Interviewer: The binder covers a patch of short helices and loops, with exposed tyrosines and alanines bordered by acidic side chains, on a CdiI immunity protein domain-containing protein from Micrococcales.

The target sequence is MGERHGKSRPRREDPISYFGAAYFHQDYDLEASEPLGVVRNFAGSVNEETISSLRREIVRLLADAQDEDALAHRWINEADSYYDPRDDGISLRDWFESVVRVLDGRE

The starting nanobody is QVQLQESGGGLVQPGGSLRLSCAASGDVSSIKIMGWYRQSPGKQRELVATIASSGFTIHVYSVKGRFTISRENAKNAWYLQMNSLKPEDTGVYYCHATLRGKRTSWGQGTQVTVSS

Backbone model:
């Protein structure tokens, strides 16, 4: 949530919440056989501005989060993601770092 | 729950247009994101476009500039305007909603066939 002196900009959709709700809904596995496959489909199918917005917010989250519980709350509870990386033995930090690598074209 | 019903599919020649409609009923205020997916035989279902309750939209590259997702709040209806259709667009198109509480709803699907 941002605030500007003297004028308000229209709020933009929160990139992490949109990503979790739109791409990691209950049936996310219809689109790809593994969770990072969903991320690759997103990165290959949307414009660079959308990718950059999501990447930037994830990097900010990783810098600001106090612990795994904070990351989990953001991804599972706030973003409404149906995919919990911990069920695969993957920490939320490792999950978000993997997402960033895919968005960067590194995986 | 939310019920979704698609309409507007059909047979069309390459270069033609169709408008798909998705009517929602039930607890429609719980809808966070509406989307259109499509599926060709033997392939995985793929996202085509989404629209959030804020009006923010995303279209995948394969349809950008040709397809437009929109909504009509007064009718609890969402649309996919499909222009410049190609044989590759052939498939069953599904309306999909993500709801508060991580729930989802799907329509029954409508067939779009693009063929000479």

How should we read its variants?

Designer: All structures and binding effects are computed rather than measured, so they may be mistaken. Numbering runs sequentially along each chain, without an antibody scheme. Each variant is made from the incumbent, the best design so far, and compared with it.

Interviewer: Take T50Y/G101R. In CDR2, T50 hydrogen-bonds to target Y18, while G101 in CDR3 grazes target D80.

Designer: Predicted binding is sharply reduced, and no reliable complex emerges. Either larger side chain might crowd the interface.

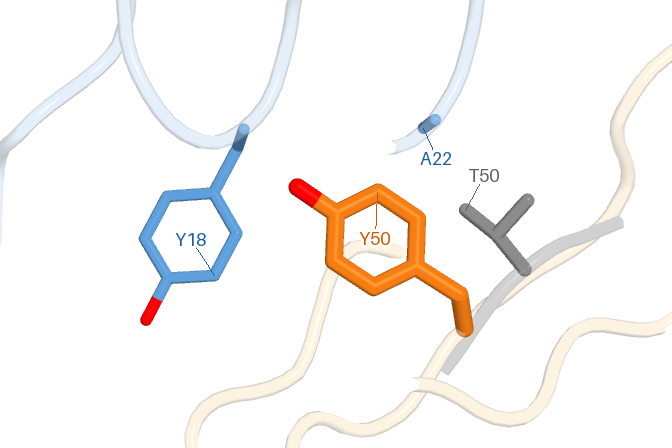
T50Y near target Y18 and A22, with the old side chain gray, the new one orange and target residues blue. In every panel, a dashed line is a polar contact in that particular model; some don't hold up in repeat predictions, and the text doesn't count them.

Interviewer: What about T50I/A52E/I58F/K102S? T50, A52 and I58 all meet target Y18, and I58 also reaches target V46. K102 lies against target I76, D80 and S81, hydrogen-bonding to the I76 backbone.

Designer: This is predicted to weaken binding greatly. The placement is uncertain, and no single substitution can be blamed.

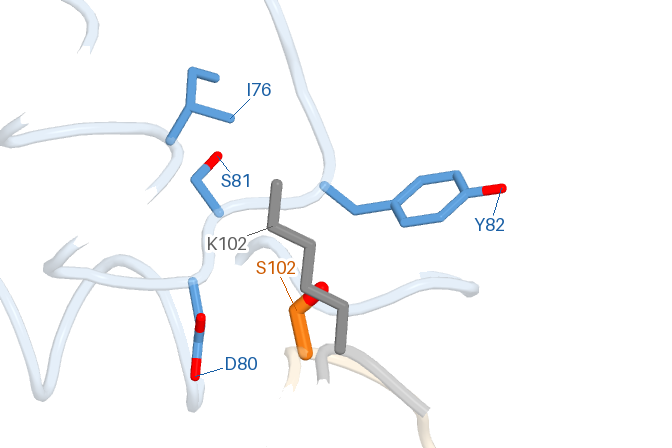
K102S laid onto the earlier pose, with target I76, D80, S81 and Y82.

Interviewer: And S54D/R103L? S54 in CDR2 hydrogen-bonds to target E13, and R103 in CDR3 brushes target Q26.

Designer: Predicted binding is essentially unchanged, so the incumbent stays. D54 rests against target R12, L103 remains peripheral, and binder F56 loses touch with target E13. The new contact may offset those lost.

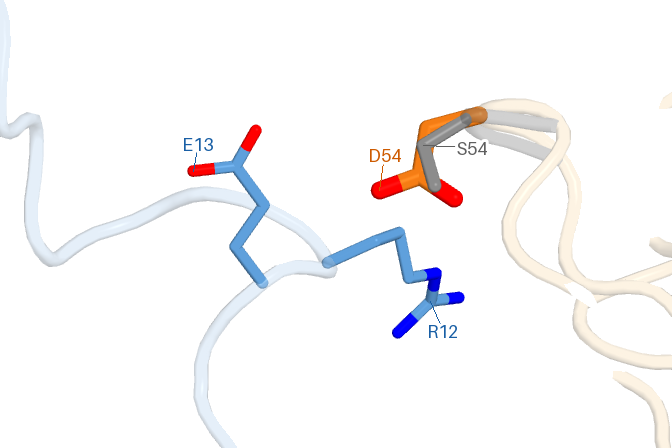
S54D beside target R12 and E13.

Interviewer: In F56L/T98S, the CDR2 phenylalanine starts against target E13 and Y18, and the CDR3 threonine against target H25.

Designer: Predicted affinity decreases. L56 keeps only Y18, S98 hydrogen-bonds to the target's A21 backbone, and binder S54 loses its bond to E13. Both side chains shrink, which may loosen the fit.

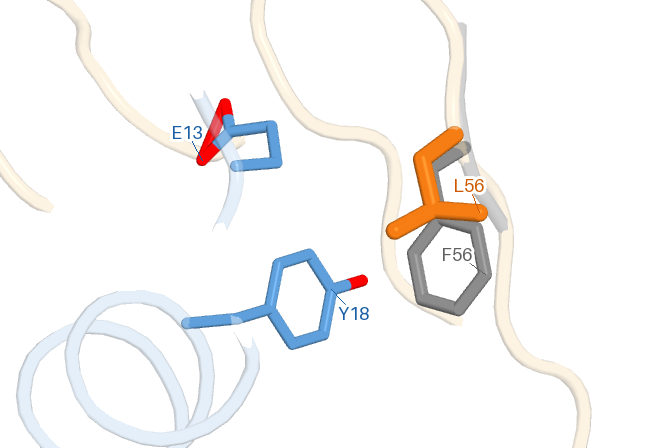
F56L with target E13 and Y18.

Interviewer: Suppose that same phenylalanine changes alone, as F56Y?

Designer: Predicted binding holds steady, and F56 is retained. Tyrosine keeps target E13 and Y18 and adds R12, suggesting that the ring does the work and the hydroxyl adds little.

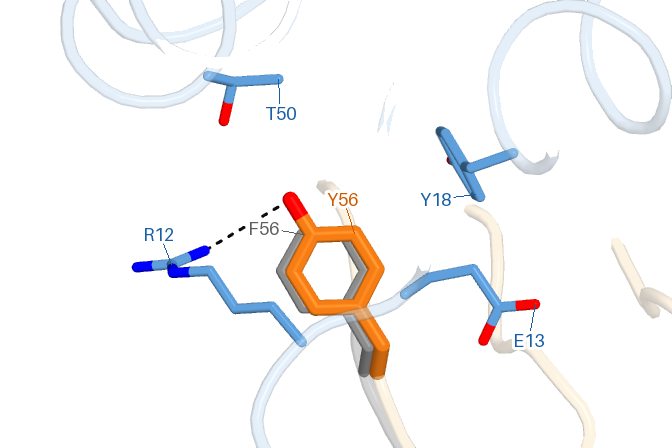
F56Y among target R12, E13, Y18 and T50.

Interviewer: How does A52W/T98W fare, given that A52 sits against target Y18 and T98 against target H25?

Designer: It is predicted to diminish binding severely, leaving no dependable pose. There is probably too little room for one or both tryptophans.

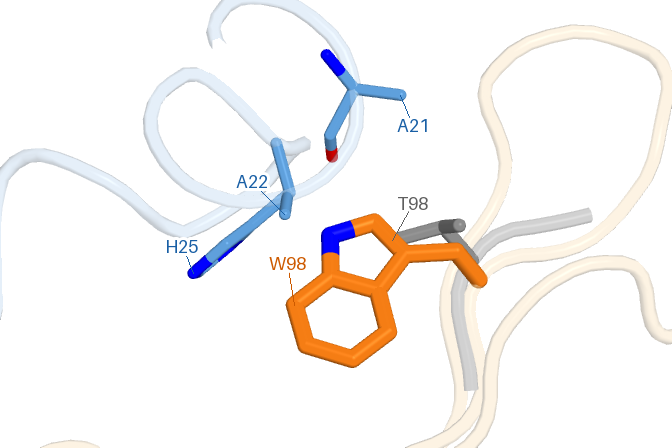
T98W near target A21, A22 and H25.

Interviewer: Now I58F by itself, at the CDR2 position touching target Y18 and V46.

Designer: Predicted affinity falls steeply, with no convincing complex. A rigid ring may not fit between those residues, and this could be enough to explain the earlier variant containing it.

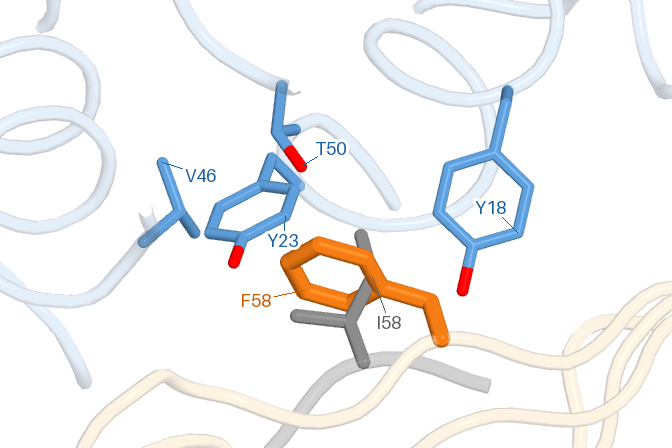
I58F with target Y18, Y23, V46 and T50.

Interviewer: What happens with I33V? This CDR1 isoleucine contacts target Y18, A21 and A22.

Designer: It is predicted to weaken binding. Valine reaches only A22, so isoleucine's extra carbon seems to help cover this hydrophobic stretch of helix.

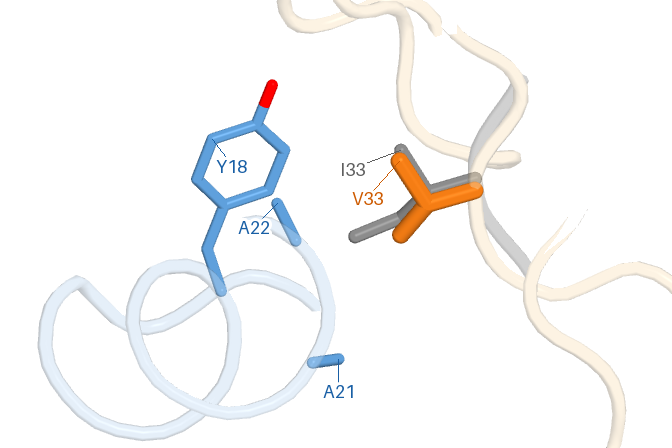
I33V facing target Y18, A21 and A22.

Interviewer: And T98V, where the threonine leans on target H25?

Designer: Predicted binding is improved, making this the new incumbent. Valine still meets H25, although binder Y61 loses target V46 and N47. The contacts don't explain the gain, but swapping a hydroxyl for a methyl preserves the shape and may make the side chain easier to bury.

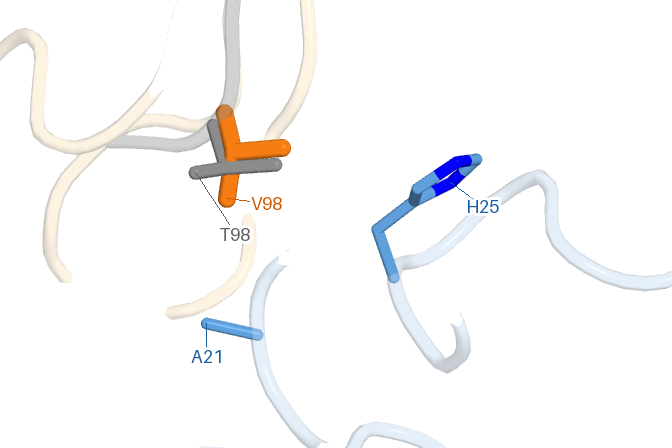
T98V beside target A21 and H25.

Interviewer: Consider T104S in CDR3. The threonine touches target H25 and Q26 and hydrogen-bonds to target D27.

Designer: Predicted affinity increases, and the substitution is kept. Serine hydrogen-bonds to H25 and D27, and its backbone bonds to Q26. Binder Y61 also regains target V46 and N47. Dropping the methyl may let CDR3 settle against this polar loop.

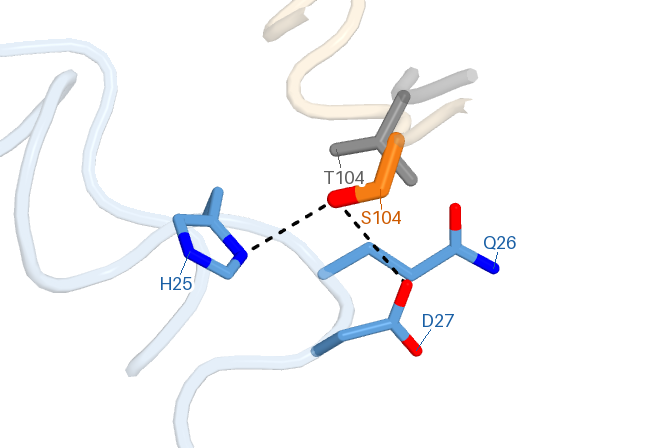
T104S with target H25, Q26 and D27.

Interviewer: What of H96G? That CDR3 histidine also rests on target H25.

Designer: Predicted binding is greatly reduced, and the pose becomes unreliable. Glycine removes the ring, probably leaving a gap, and may make the base of CDR3 too flexible.

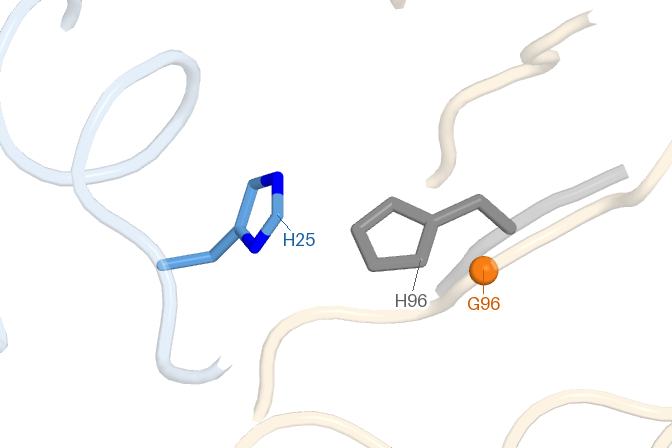
H96G opposite target H25.

Interviewer: Take K32R/T50L/I58L/R100W. K32 in CDR1 forms a salt bridge with target D80, T50 and I58 meet target Y18, and R100 in CDR3 has no stable partner.

Designer: The set is predicted to boost binding and becomes the incumbent. R32 keeps the salt bridge, lies against target A21 and A79, and hydrogen-bonds to the target backbone at R12 and E78. W100 covers target R11 and E13, L58 meets target V46, and L50 only skims target A22.

Arginine's multiple hydrogen-bond donors and tryptophan's broad face may both help, though neither is isolated. The threonine's bond to Y18 is evidently dispensable in this combination.

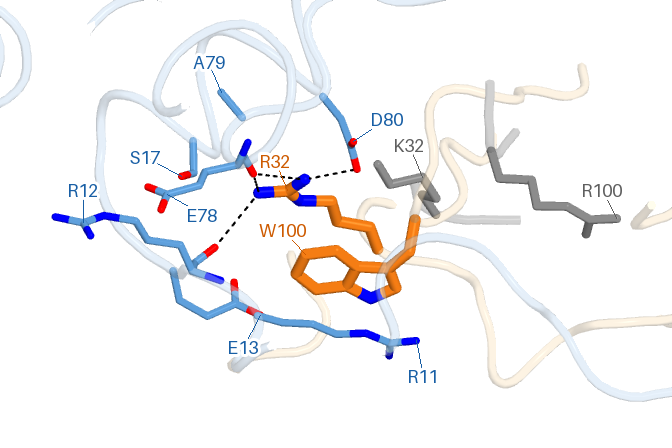
K32R and R100W with target R11, R12, E13, S17, E78, A79 and D80.

Interviewer: How about S30R/F56M? S30 in CDR1 makes no lasting contact, and F56 now rests on target Y18.

Designer: Predicted affinity decreases. R30 finds no steady partner, and M56 still touches Y18, but binder R32 loses target E78 and A79. Removing the ring may subtly reseat the nanobody.

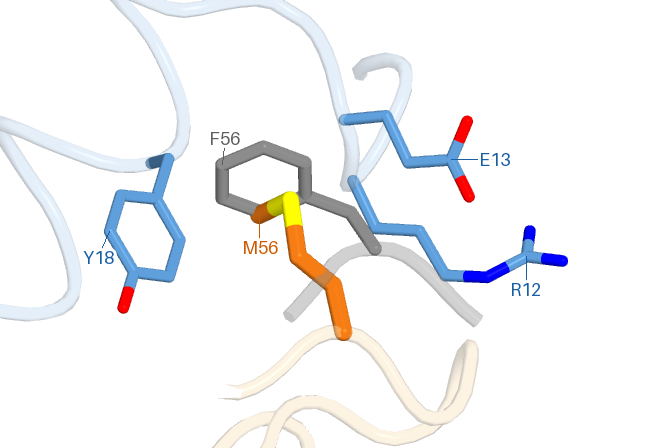
F56M near target R12, E13 and Y18.

Interviewer: And R103G, where the arginine only brushes target Q26?

Designer: Predicted binding is about the same, so R103 stays. The glycine backbone hydrogen-bonds to target Y82, while binder K102 loses its packing against target I76. The side chain at 103 appears to matter little.

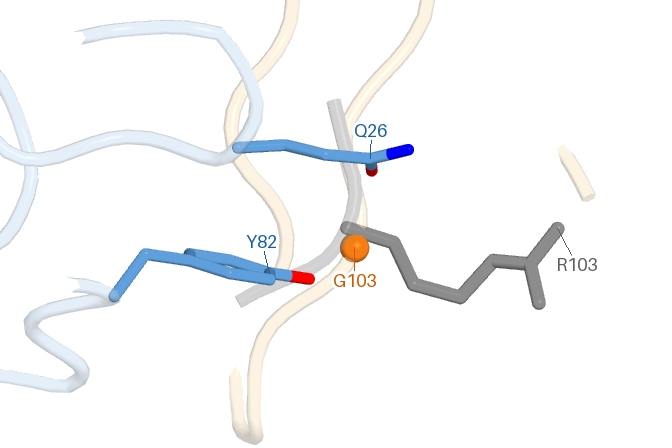
R103G with target Q26 and Y82.

Interviewer: What does F56M do alone, replacing the ring against target Y18?

Designer: It is predicted to diminish binding. Methionine keeps Y18, yet binder R32 again loses target E78 and A79. This substitution suffices for a loss without S30R, perhaps because a flexible chain braces the interface less well than a flat ring.

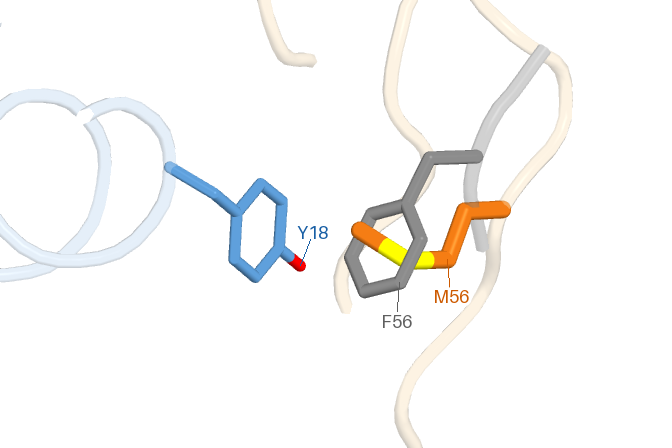
F56M against target Y18.

Interviewer: Consider S29N/R32L/F56G/G101P. S29 grazes target R11, R32 bridges to target D80 and grips the nearby backbone, F56 meets target Y18, and the G101 backbone bonds to D80.

Designer: Predicted affinity drops sharply, and the pose shifts. The N29 backbone bonds to target R9, L32 lies against target R9, A21 and A22, G56 skims target S45, and P101 has no stable contact. Leucine cannot form a salt bridge and proline lacks a backbone NH, so losing D80 plausibly contributes, as may losing the ring.

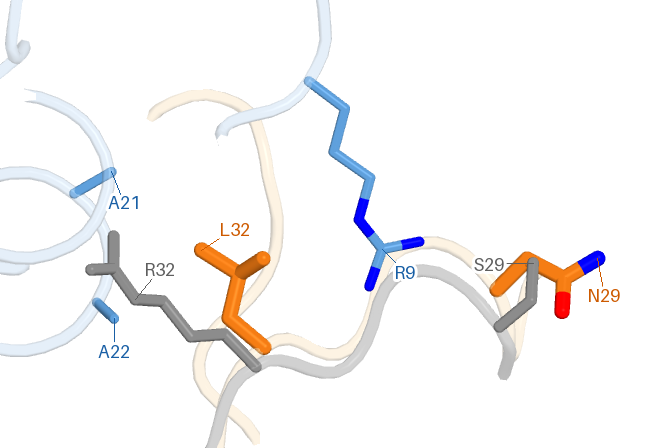
R32L and S29N near target R9, A21 and A22, with the old binder laid onto the new pose.

Interviewer: And S30R/A52T? S30 has no steady partner, and A52 sits against target Y18.

Designer: This is predicted to strengthen binding, and both substitutions carry forward. T52 hydrogen-bonds to target E13, binder L58 returns to Y18, and binder K102 gains a salt bridge with target D80. R30 still has no stable contact, so threonine's compact hydroxyl is the likelier cause, though it is not isolated.

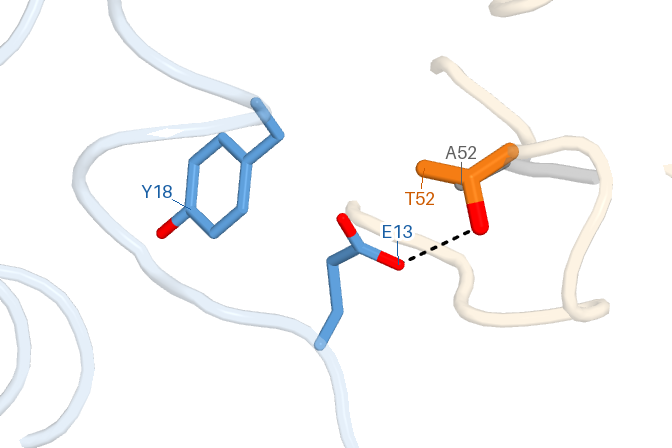
A52T with target E13 and Y18.

Interviewer: What about S104E? The serine now hydrogen-bonds through its backbone to target Q26.

Designer: Predicted binding is drastically reduced, with no trustworthy pose. Glutamate probably crowds the loop and puts negative charge near target D27.

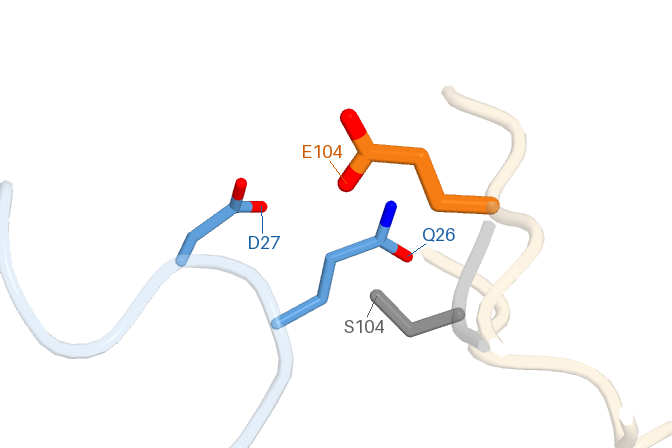
S104E beside target Q26 and D27.

Interviewer: Which design comes out best overall?

Designer: The one carrying S30R/K32R/T50L/A52T/I58L/T98V/R100W/T104S. Its modelled interface is confident, and its predicted binding is greatly improved over the start.

Its sequence is QVQLQESGGGLVQPGGSLRLSCAASGDVSRIRIMGWYRQSPGKQRELVALITSSGFTLHVYSVKGRFTISRENAKNAWYLQMNSLKPEDTGVYYCHAVLWGKRSSWGQGTQVTVSS

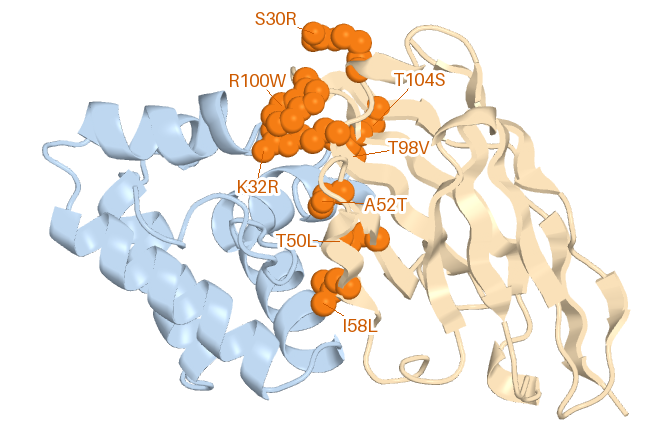
The whole final complex, with the target pale blue, the binder pale orange and side chains that differ from the start as orange spheres.

Interviewer: So what does this target want from a binder?

Designer: The predictions favor closely fitted hydrophobic side chains over the target's Y18, A21 and A22: isoleucine at binder 33, an aromatic ring at 56, a branched aliphatic residue at 58 and valine at 98. Binder H96 should stay against target H25.

The acidic border suits hydrogen-bond donors and positive charge. Binder R32 and K102 pair with target D80, which the G101 backbone also holds, while T52 and S54 bond to target E13. A small serine suits 104. Framework residues complete the surface, including binder Y61 at target S45 and W106 at target D27.

The predictions argue against trimming 33 or 96, removing the ring at 56, and placing phenylalanine at 58 or glutamate at 104. Large aromatics at 50, 52 and 98 also look risky, though they appear only in combinations.